Designing a helical minibinder against the UPF0122 protein EMELA_v1c02860

The target was the UPF0122 protein EMELA_v1c02860 from Entomoplasmatales.

Target sequence: MSKITLEKTLELSSLFYLYKNLLTQKQVEYFELYFEEDLSFQEIADQLEISKAAAHDAINKIIKLLNHLEEKLGLNKHKAQITKVVESHADSKNEEVLELIEQLKEVI

Starting binder sequence: MRFLKRNARALFRVILRAVRRLERIERRYARSGNPEKARIVREIIDILEDFADKIAELLDELDEEEEEAQ

In silico complex, binder last:
Amino acid sequence: MSKITLEKTLELSSLFYLYKNLLTQKQVEYFELYFEEDLSFQEIADQLEISKAAAHDAINKIIKLLNHLEEKLGLNKHKAQITKVVESHADSKNEEVLELIEQLKEVI
Amino acid sequence: MRFLKRNARALFRVILRAVRRLERIERRYARSGNPEKARIVREIIDILEDFADKIAELLDELDEEEEEAQ
Repeated sequence: MSKITLEKTLELSSLFYLYKNLLTQKQVEYFELYFEEDLSFQEIADQLEISKAAAHDAINKIIKLLNHLEEKLGLNKHKAQITKVVESHADSKNEEVLELIEQLKEVI
Repeated sequence: MRFLKRNARALFRVILRAVRRLERIERRYARSGNPEKARIVREIIDILEDFADKIAELLDELDEEEEEAQ
């Protein structure tokens, strides 16, 4: 894996939070160790008692899965569209609709 | 794959249920003389229906992959 920039890391973290509910608990753990706790592949390997190659492979598969999900589902795009609609009509608030949107964000 | 498919199916059902609730809210606004709010709700419904279509396409893809693996 070549150098990951701060911008790339932030982009992947954003996708992770969007799609977290579609990931297994193991996949969530791997992602959090690498991207949030900043463990190296060797440190992950040591902590989880797996090979460094297995840690590297698992992380790469999760990254590919997150990118694939955004390509197929476009959840980031759909959430941005909903946000834009709400902001465009801010003076027309409806608490019931806003509450439903907040509930949907938590499920997604 | 089974985990992803199961959770995507659950999400699909949640989205469709939300659309049905929003359609009820839309009709309530239209009947109470608030067509501007009804239009806002319809815009959100349209976005959610497009998302549901994408989930359905993913589920079809996952079904096809399972059939080819058998």

All structures and binding outcomes described here were computed, not measured.

The first design carried L48F+K54R+I55K, all in the binder's second helix. L48 had packed against target L104 and K54 against target L73, which I55 only grazed. The interaction between the target and this variant was predicted to suffer. No reliable binding pose emerged, so the effects of a larger ring at 48 and an added charge at 55 could not be separated. The starting binder remained the parent sequence.

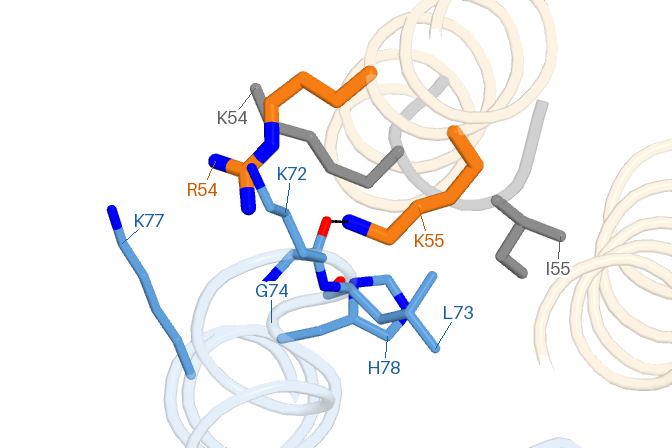
K54R and I55K near target K72, L73 and H78, with old side chains in gray, new ones in orange and target residues in blue. These views use one predicted model apiece and draw its polar contacts as dashes; the description keeps to bonds found in a majority of the models.

In A30R+K54D, the first-helix residue A30 had made no lasting contact, while K54 had rested on target L73. The pair produced weaker predicted binding, again without a dependable pose. Aspartate lacks the long hydrocarbon stem with which lysine can cover a leucine, which may have mattered.

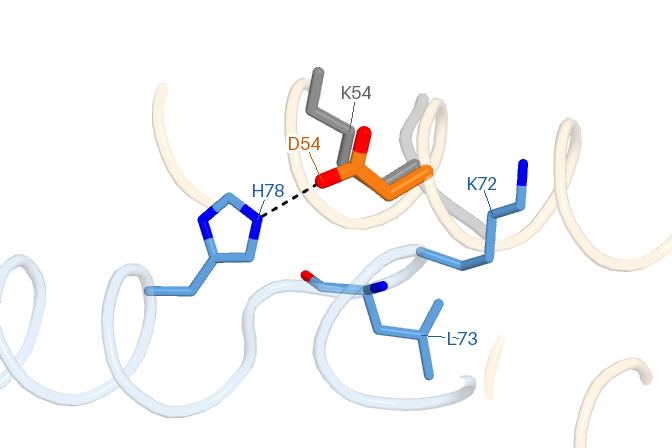
K54D beside target K72, L73 and H78.

F3D+L4I altered the start of the first helix, where F3 had lain against target L23 and T24, and L4 against target L22. The combination was likely a setback, and the binder could not be placed with confidence. A charged carboxylate is plausibly a poor replacement for an aromatic ring on this largely nonpolar patch.

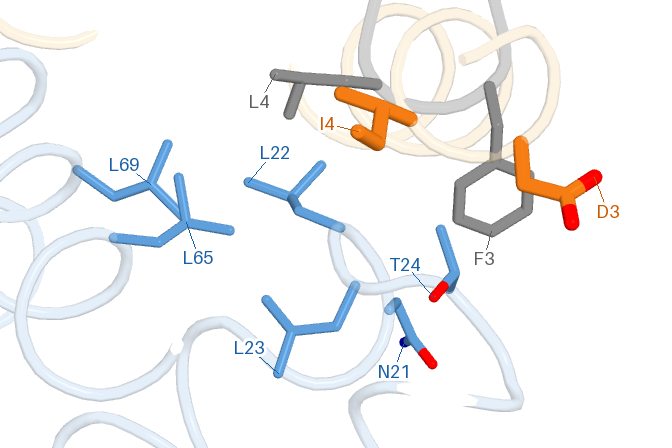
F3D and L4I with target N21, L22, L23 and T24.

The next design was A18L+E57R. A18, midway along the first helix, had touched target L104, whereas E57 in the second had no steady partner. Predicted binding went down, and the pose was uncertain. Leucine may have been too large for the space that alanine occupied.

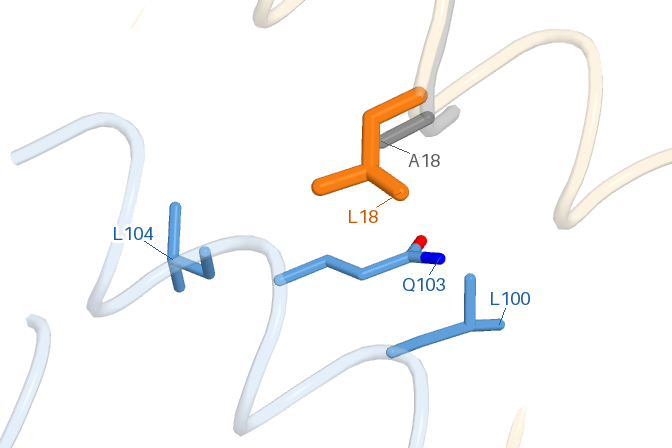
A18L near target L100, Q103 and L104.

Y29L+D50N changed a polar residue in each helix. Y29 had both packed against and hydrogen-bonded to target N94, and D50 had hydrogen-bonded to target H78. Adding these substitutions was expected to make binding weaker, and no trustworthy complex resulted. Leucine has no side-chain group for hydrogen bonding, and neutral asparagine may be a weaker partner for histidine than aspartate is.

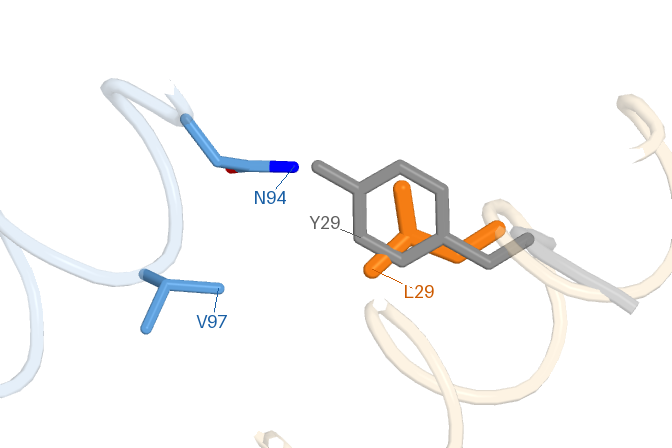
Y29L beside target N94 and V97.

In I25V+K54R, the first-helix residue I25 had contacted target E96, and K54 had contacted target L73. The modelled interaction suffered, leaving no well-defined pose. Both substitutions were conservative, and the contacts offered no clear explanation.

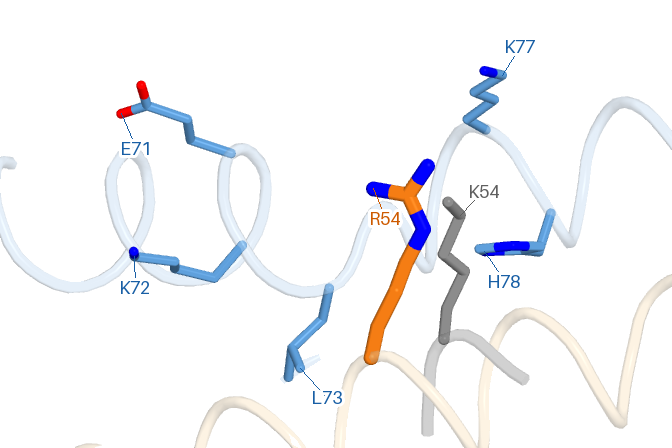
K54R among target E71, K72, L73 and H78.

A8N+L48I+E61L involved both helices. A8 had brushed target L22, L48 had packed on target L104, and E61 had formed a salt bridge with target K72. The result was weaker computed binding, with the binder's placement unresolved. Leucine could not have kept the salt bridge, although the branched isoleucine at 48 might also have fitted poorly.

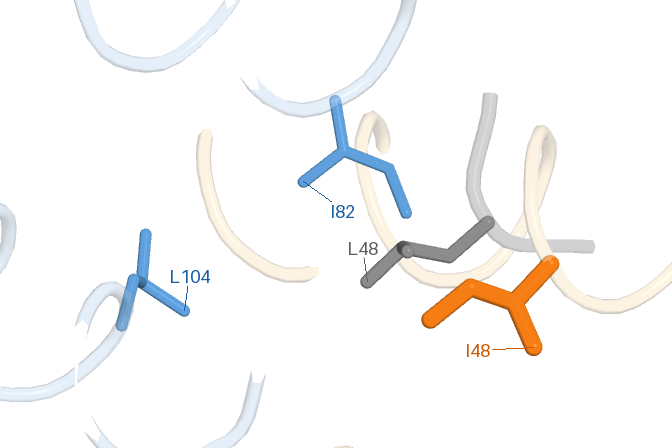
L48I near target I82 and L104.

E43R+I47T+L48M lay along one face of the second helix. E43 had rested on target V85, I47 on target H78, Q81 and I82, and L48 on target L104. This design was likely a step backward and gave no reliable pose. Threonine offered less nonpolar surface than isoleucine, one possible cause among several. The starting binder was still the parent sequence.

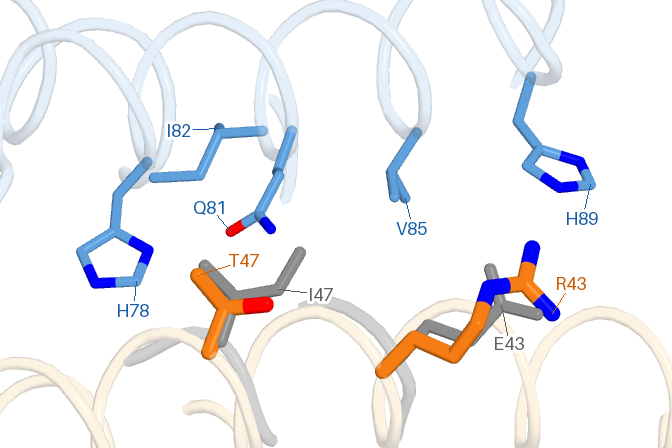
I47T and E43R facing target H78, Q81, I82, V85 and H89.

E26D+F51M paired a first-helix position that had no steady contact with a second-helix phenylalanine that lay against target L73, L75 and H78. Predicted binding went up, and this design became the parent sequence. D26 stayed clear of the target, and M51 retained contact with target H78. A flexible methionine may have let the helices settle more comfortably than a rigid ring did, but the reduced contact did not itself explain the gain, and D26 may have contributed.

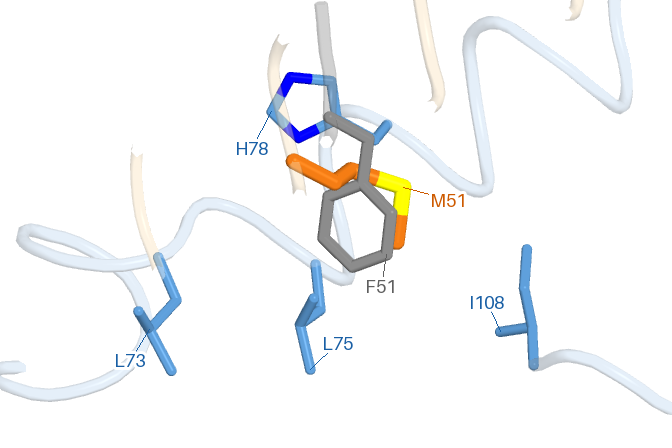
F51M with target L73, L75, H78 and I108.

D50Q+K54W was made on this new parent, where D50 had packed against and hydrogen-bonded to target H78, and K54 had lain on target L73. The pair was expected to make binding much weaker, and no credible pose was found. Losing the aspartate's charge or introducing a bulky indole could have been responsible. Arginine, aspartate and tryptophan at 54 had all accompanied losses, though never as lone substitutions.

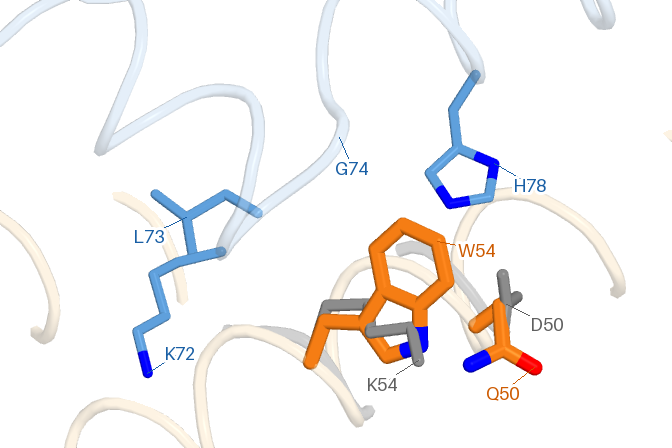
K54W and D50Q near target K72, L73 and H78.

In I25F+I40L+I55E, I25 had only just reached target L100, while in the second helix I40 had packed on target H89 and I55 on target L73. The predicted interaction suffered badly, and the complex was poorly defined. Glutamate at 55 would have put a charge beside a leucine, as lysine would have earlier, but the other substitutions could also have disturbed the fit.

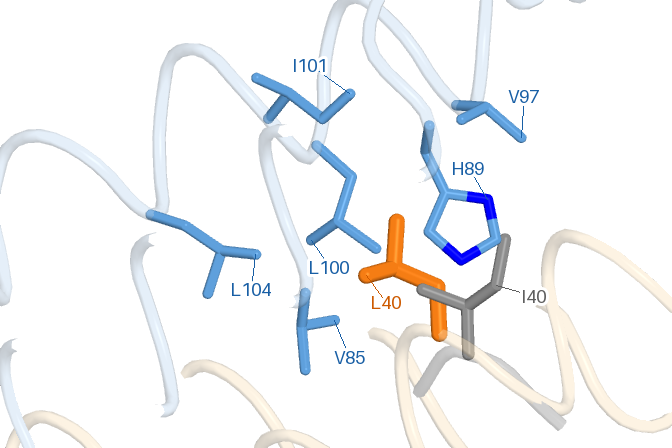
I40L near target V85, H89 and V97.

E36R+E61I replaced a glutamate toward each end of the second helix. E36 had no persistent contact, and E61 had been paired with target K72. The substitutions produced far weaker predicted binding, with no dependable pose. Like leucine before it, isoleucine at 61 could not form the salt bridge. The design also made the binder more positive, which may have been unfavorable near the target's lysines.

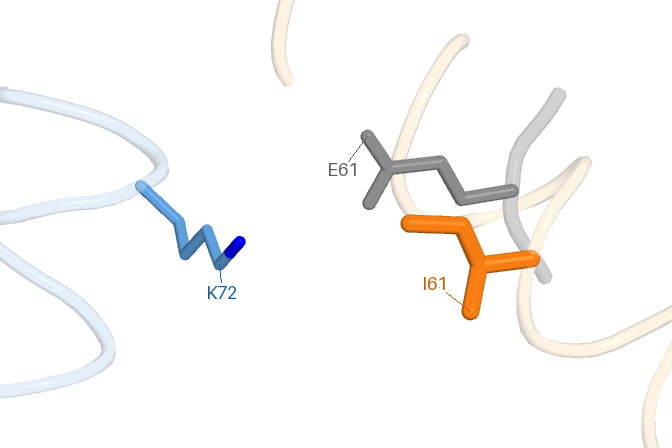
E61I beside target K72.

The next design was N7Q+K37D+I44L. In the first helix, N7 had hydrogen-bonded to the backbone of target N21. In the second, K37 had lain against target N94 and V97, and I44 against target V85. The combination was likely a large improvement and became the parent sequence. Q7 kept the backbone hydrogen bond and also packed on target L22, while D37 lightly touched target S92. L44 reached target I82 and I101 as well as V85, and binder L22 gained contact with target V97. Leucine branches farther from the backbone than isoleucine and probably filled this hydrophobic groove better, although no substitution could be credited alone.

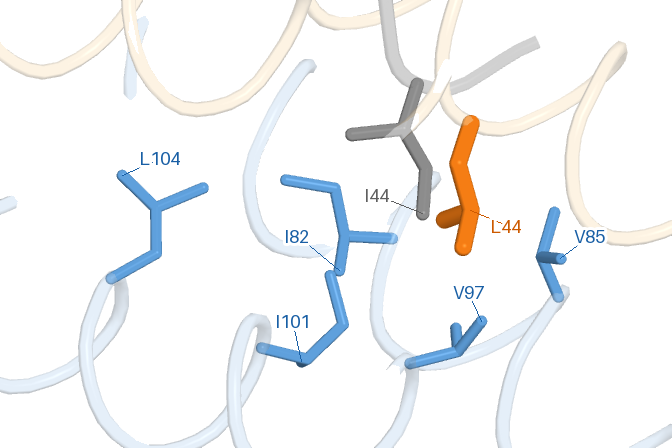
I44L among target I82, V85, V97 and I101.

In I15V+I40M, the first-helix residue I15 had packed on target L104, and I40 on target H89. Computed binding went up, and both substitutions joined the parent sequence. V15 no longer made steady contact, but binder A18 now met target L104. M40 kept target H89 and extended to N94 and V97. Methionine's long, unbranched side chain may have spanned a gap that isoleucine could not, and that leucine might not have bridged either.

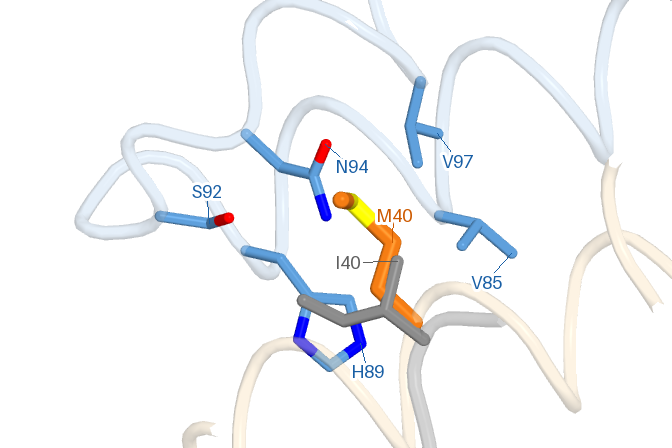
I40M with target H89, S92, N94 and V97.

K5I+E36G+E43Q followed. K5, in the first helix, had no regular partner. E36 had by now come to rest on target H89, and E43 had hydrogen-bonded to that histidine while packing on target V85. These substitutions were expected to leave binding about the same, and the parent sequence was kept. I5 made no steady contact, G36 scarcely touched target H89, and Q43 kept the packing but lost the hydrogen bond. The glutamates' contacts with the histidine therefore seemed to contribute little.

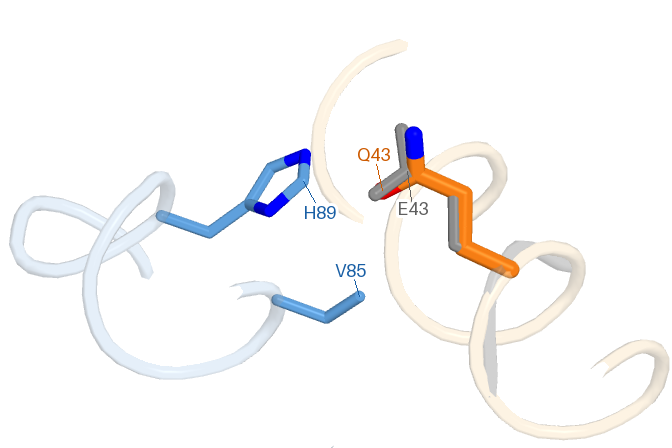
E43Q beside target V85 and H89.

A18L+R21F changed neighboring turns of the first helix, where A18 had contacted target L104 and R21 had contacted target L100. The modelled interaction suffered. F21 stayed on target L100, but L18 moved to target V107. Binder L11 lost target I108, and binder L22 and I25 lost target V97. New contacts from Y29 and D37 to target V97, and a hydrogen bond from the E36 backbone to target H89, evidently did not compensate. The added bulk probably displaced the first helix, in keeping with the earlier A18L design.

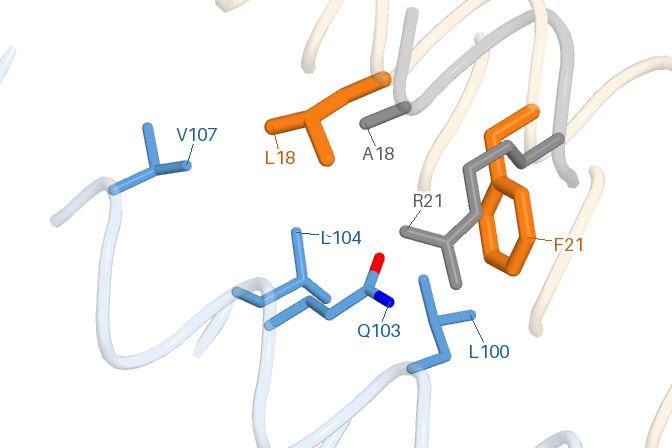
R21F and A18L facing target L100, Q103, L104 and V107.

In I47T+D50Q, I47 had packed against target H78, Q81 and I82, and D50 had hydrogen-bonded to target H78. The pair produced weaker predicted binding. T47 only skimmed its former partners and target V85, and Q50 lost the hydrogen bond. Although M40 gained target S92 and L48 gained target I82, the middle of the second helix appeared to have loosened. Every design altering 47 or 50 had fared worse than its parent.

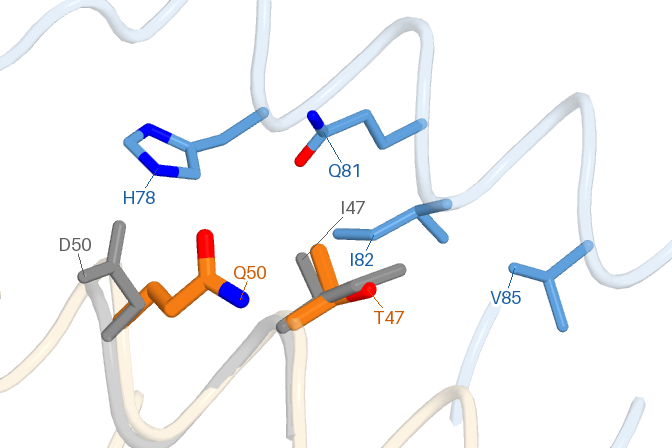
I47T and D50Q with target H78, Q81, I82 and V85.

D37S+M40R+L44M altered the early turns of the second helix. D37 had hydrogen-bonded to target S92, M40 had covered target H89, N94 and V97, and L44 had packed on target I82, V85 and I101. This was likely a major setback, and the parent sequence was retained. S37 made no steady contact, R40 lay near the like-charged target K84, and M44 lost target I101. The binder shifted, with R21 forming a salt bridge to target E99 and the A18 backbone bonding to target Q103, while its hydrophobic contacts from L11, A18 and L22 were lost. Charge repulsion and poorer filling of the groove were plausible causes.

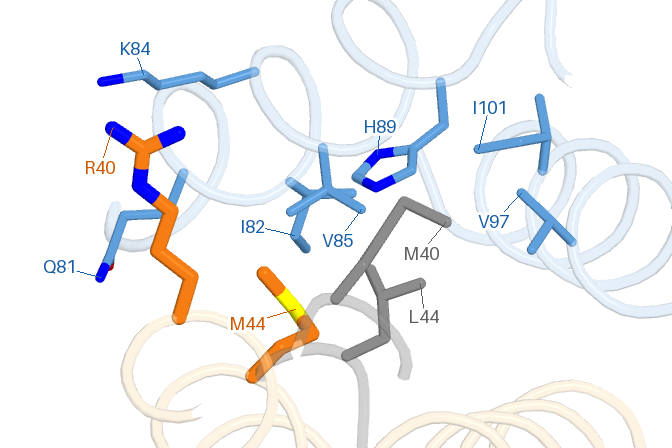
L44M and M40R near target I82, K84, V85, H89 and I101.

The best design overall was the one completed by I15V+I40M, carrying N7Q+I15V+E26D+K37D+I40M+I44L+F51M. It had a confidently modelled interface and was predicted to bind far better than the starting binder.

Final binder sequence: MRFLKRQARALFRVVLRAVRRLERIDRRYARSGNPEDARMVRELIDILEDMADKIAELLDELDEEEEEAQ

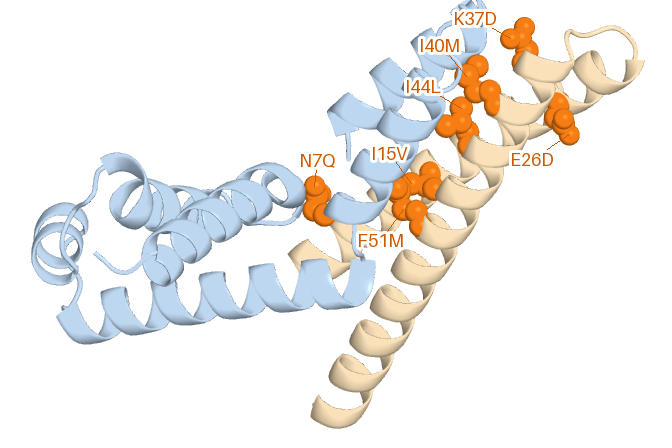
The whole final complex, with the target in pale blue, the binder in pale orange and side chains that differ from the start as orange spheres.

For this target, the predictions favored a closely fitted hydrophobic core, with the caveat that substitutions were only tested in groups. On the second helix, they favored methionine at 40 across target H89, N94 and V97, leucine at 44 against target I82, V85 and I101, and isoleucine at 47 and methionine at 51 beside target H78. L48 covered target L104, while K54, I55 and L58 gathered around target L73. On the first helix, they favored F3 and L4 on the target's L22 to T24 patch and a small alanine at 18, with L11, V14, L22 and I25 lining the target's C-terminal helix and tail.

Around this core, the predictions favored polar partners: Q7 for the backbone of target N21, R28 for target E96, Y29 for target N94, D37 for target S92, D50 for target H78 and E61 for target K72. Positions 5, 36 and 43 tolerated at least one set of replacements. The predictions argued against added bulk at 18 and 21, a smaller polar residue at 47, charges at 3 or 55, arginine at 40, replacement of K54, and loss of the acidic side chains at 50 and 61.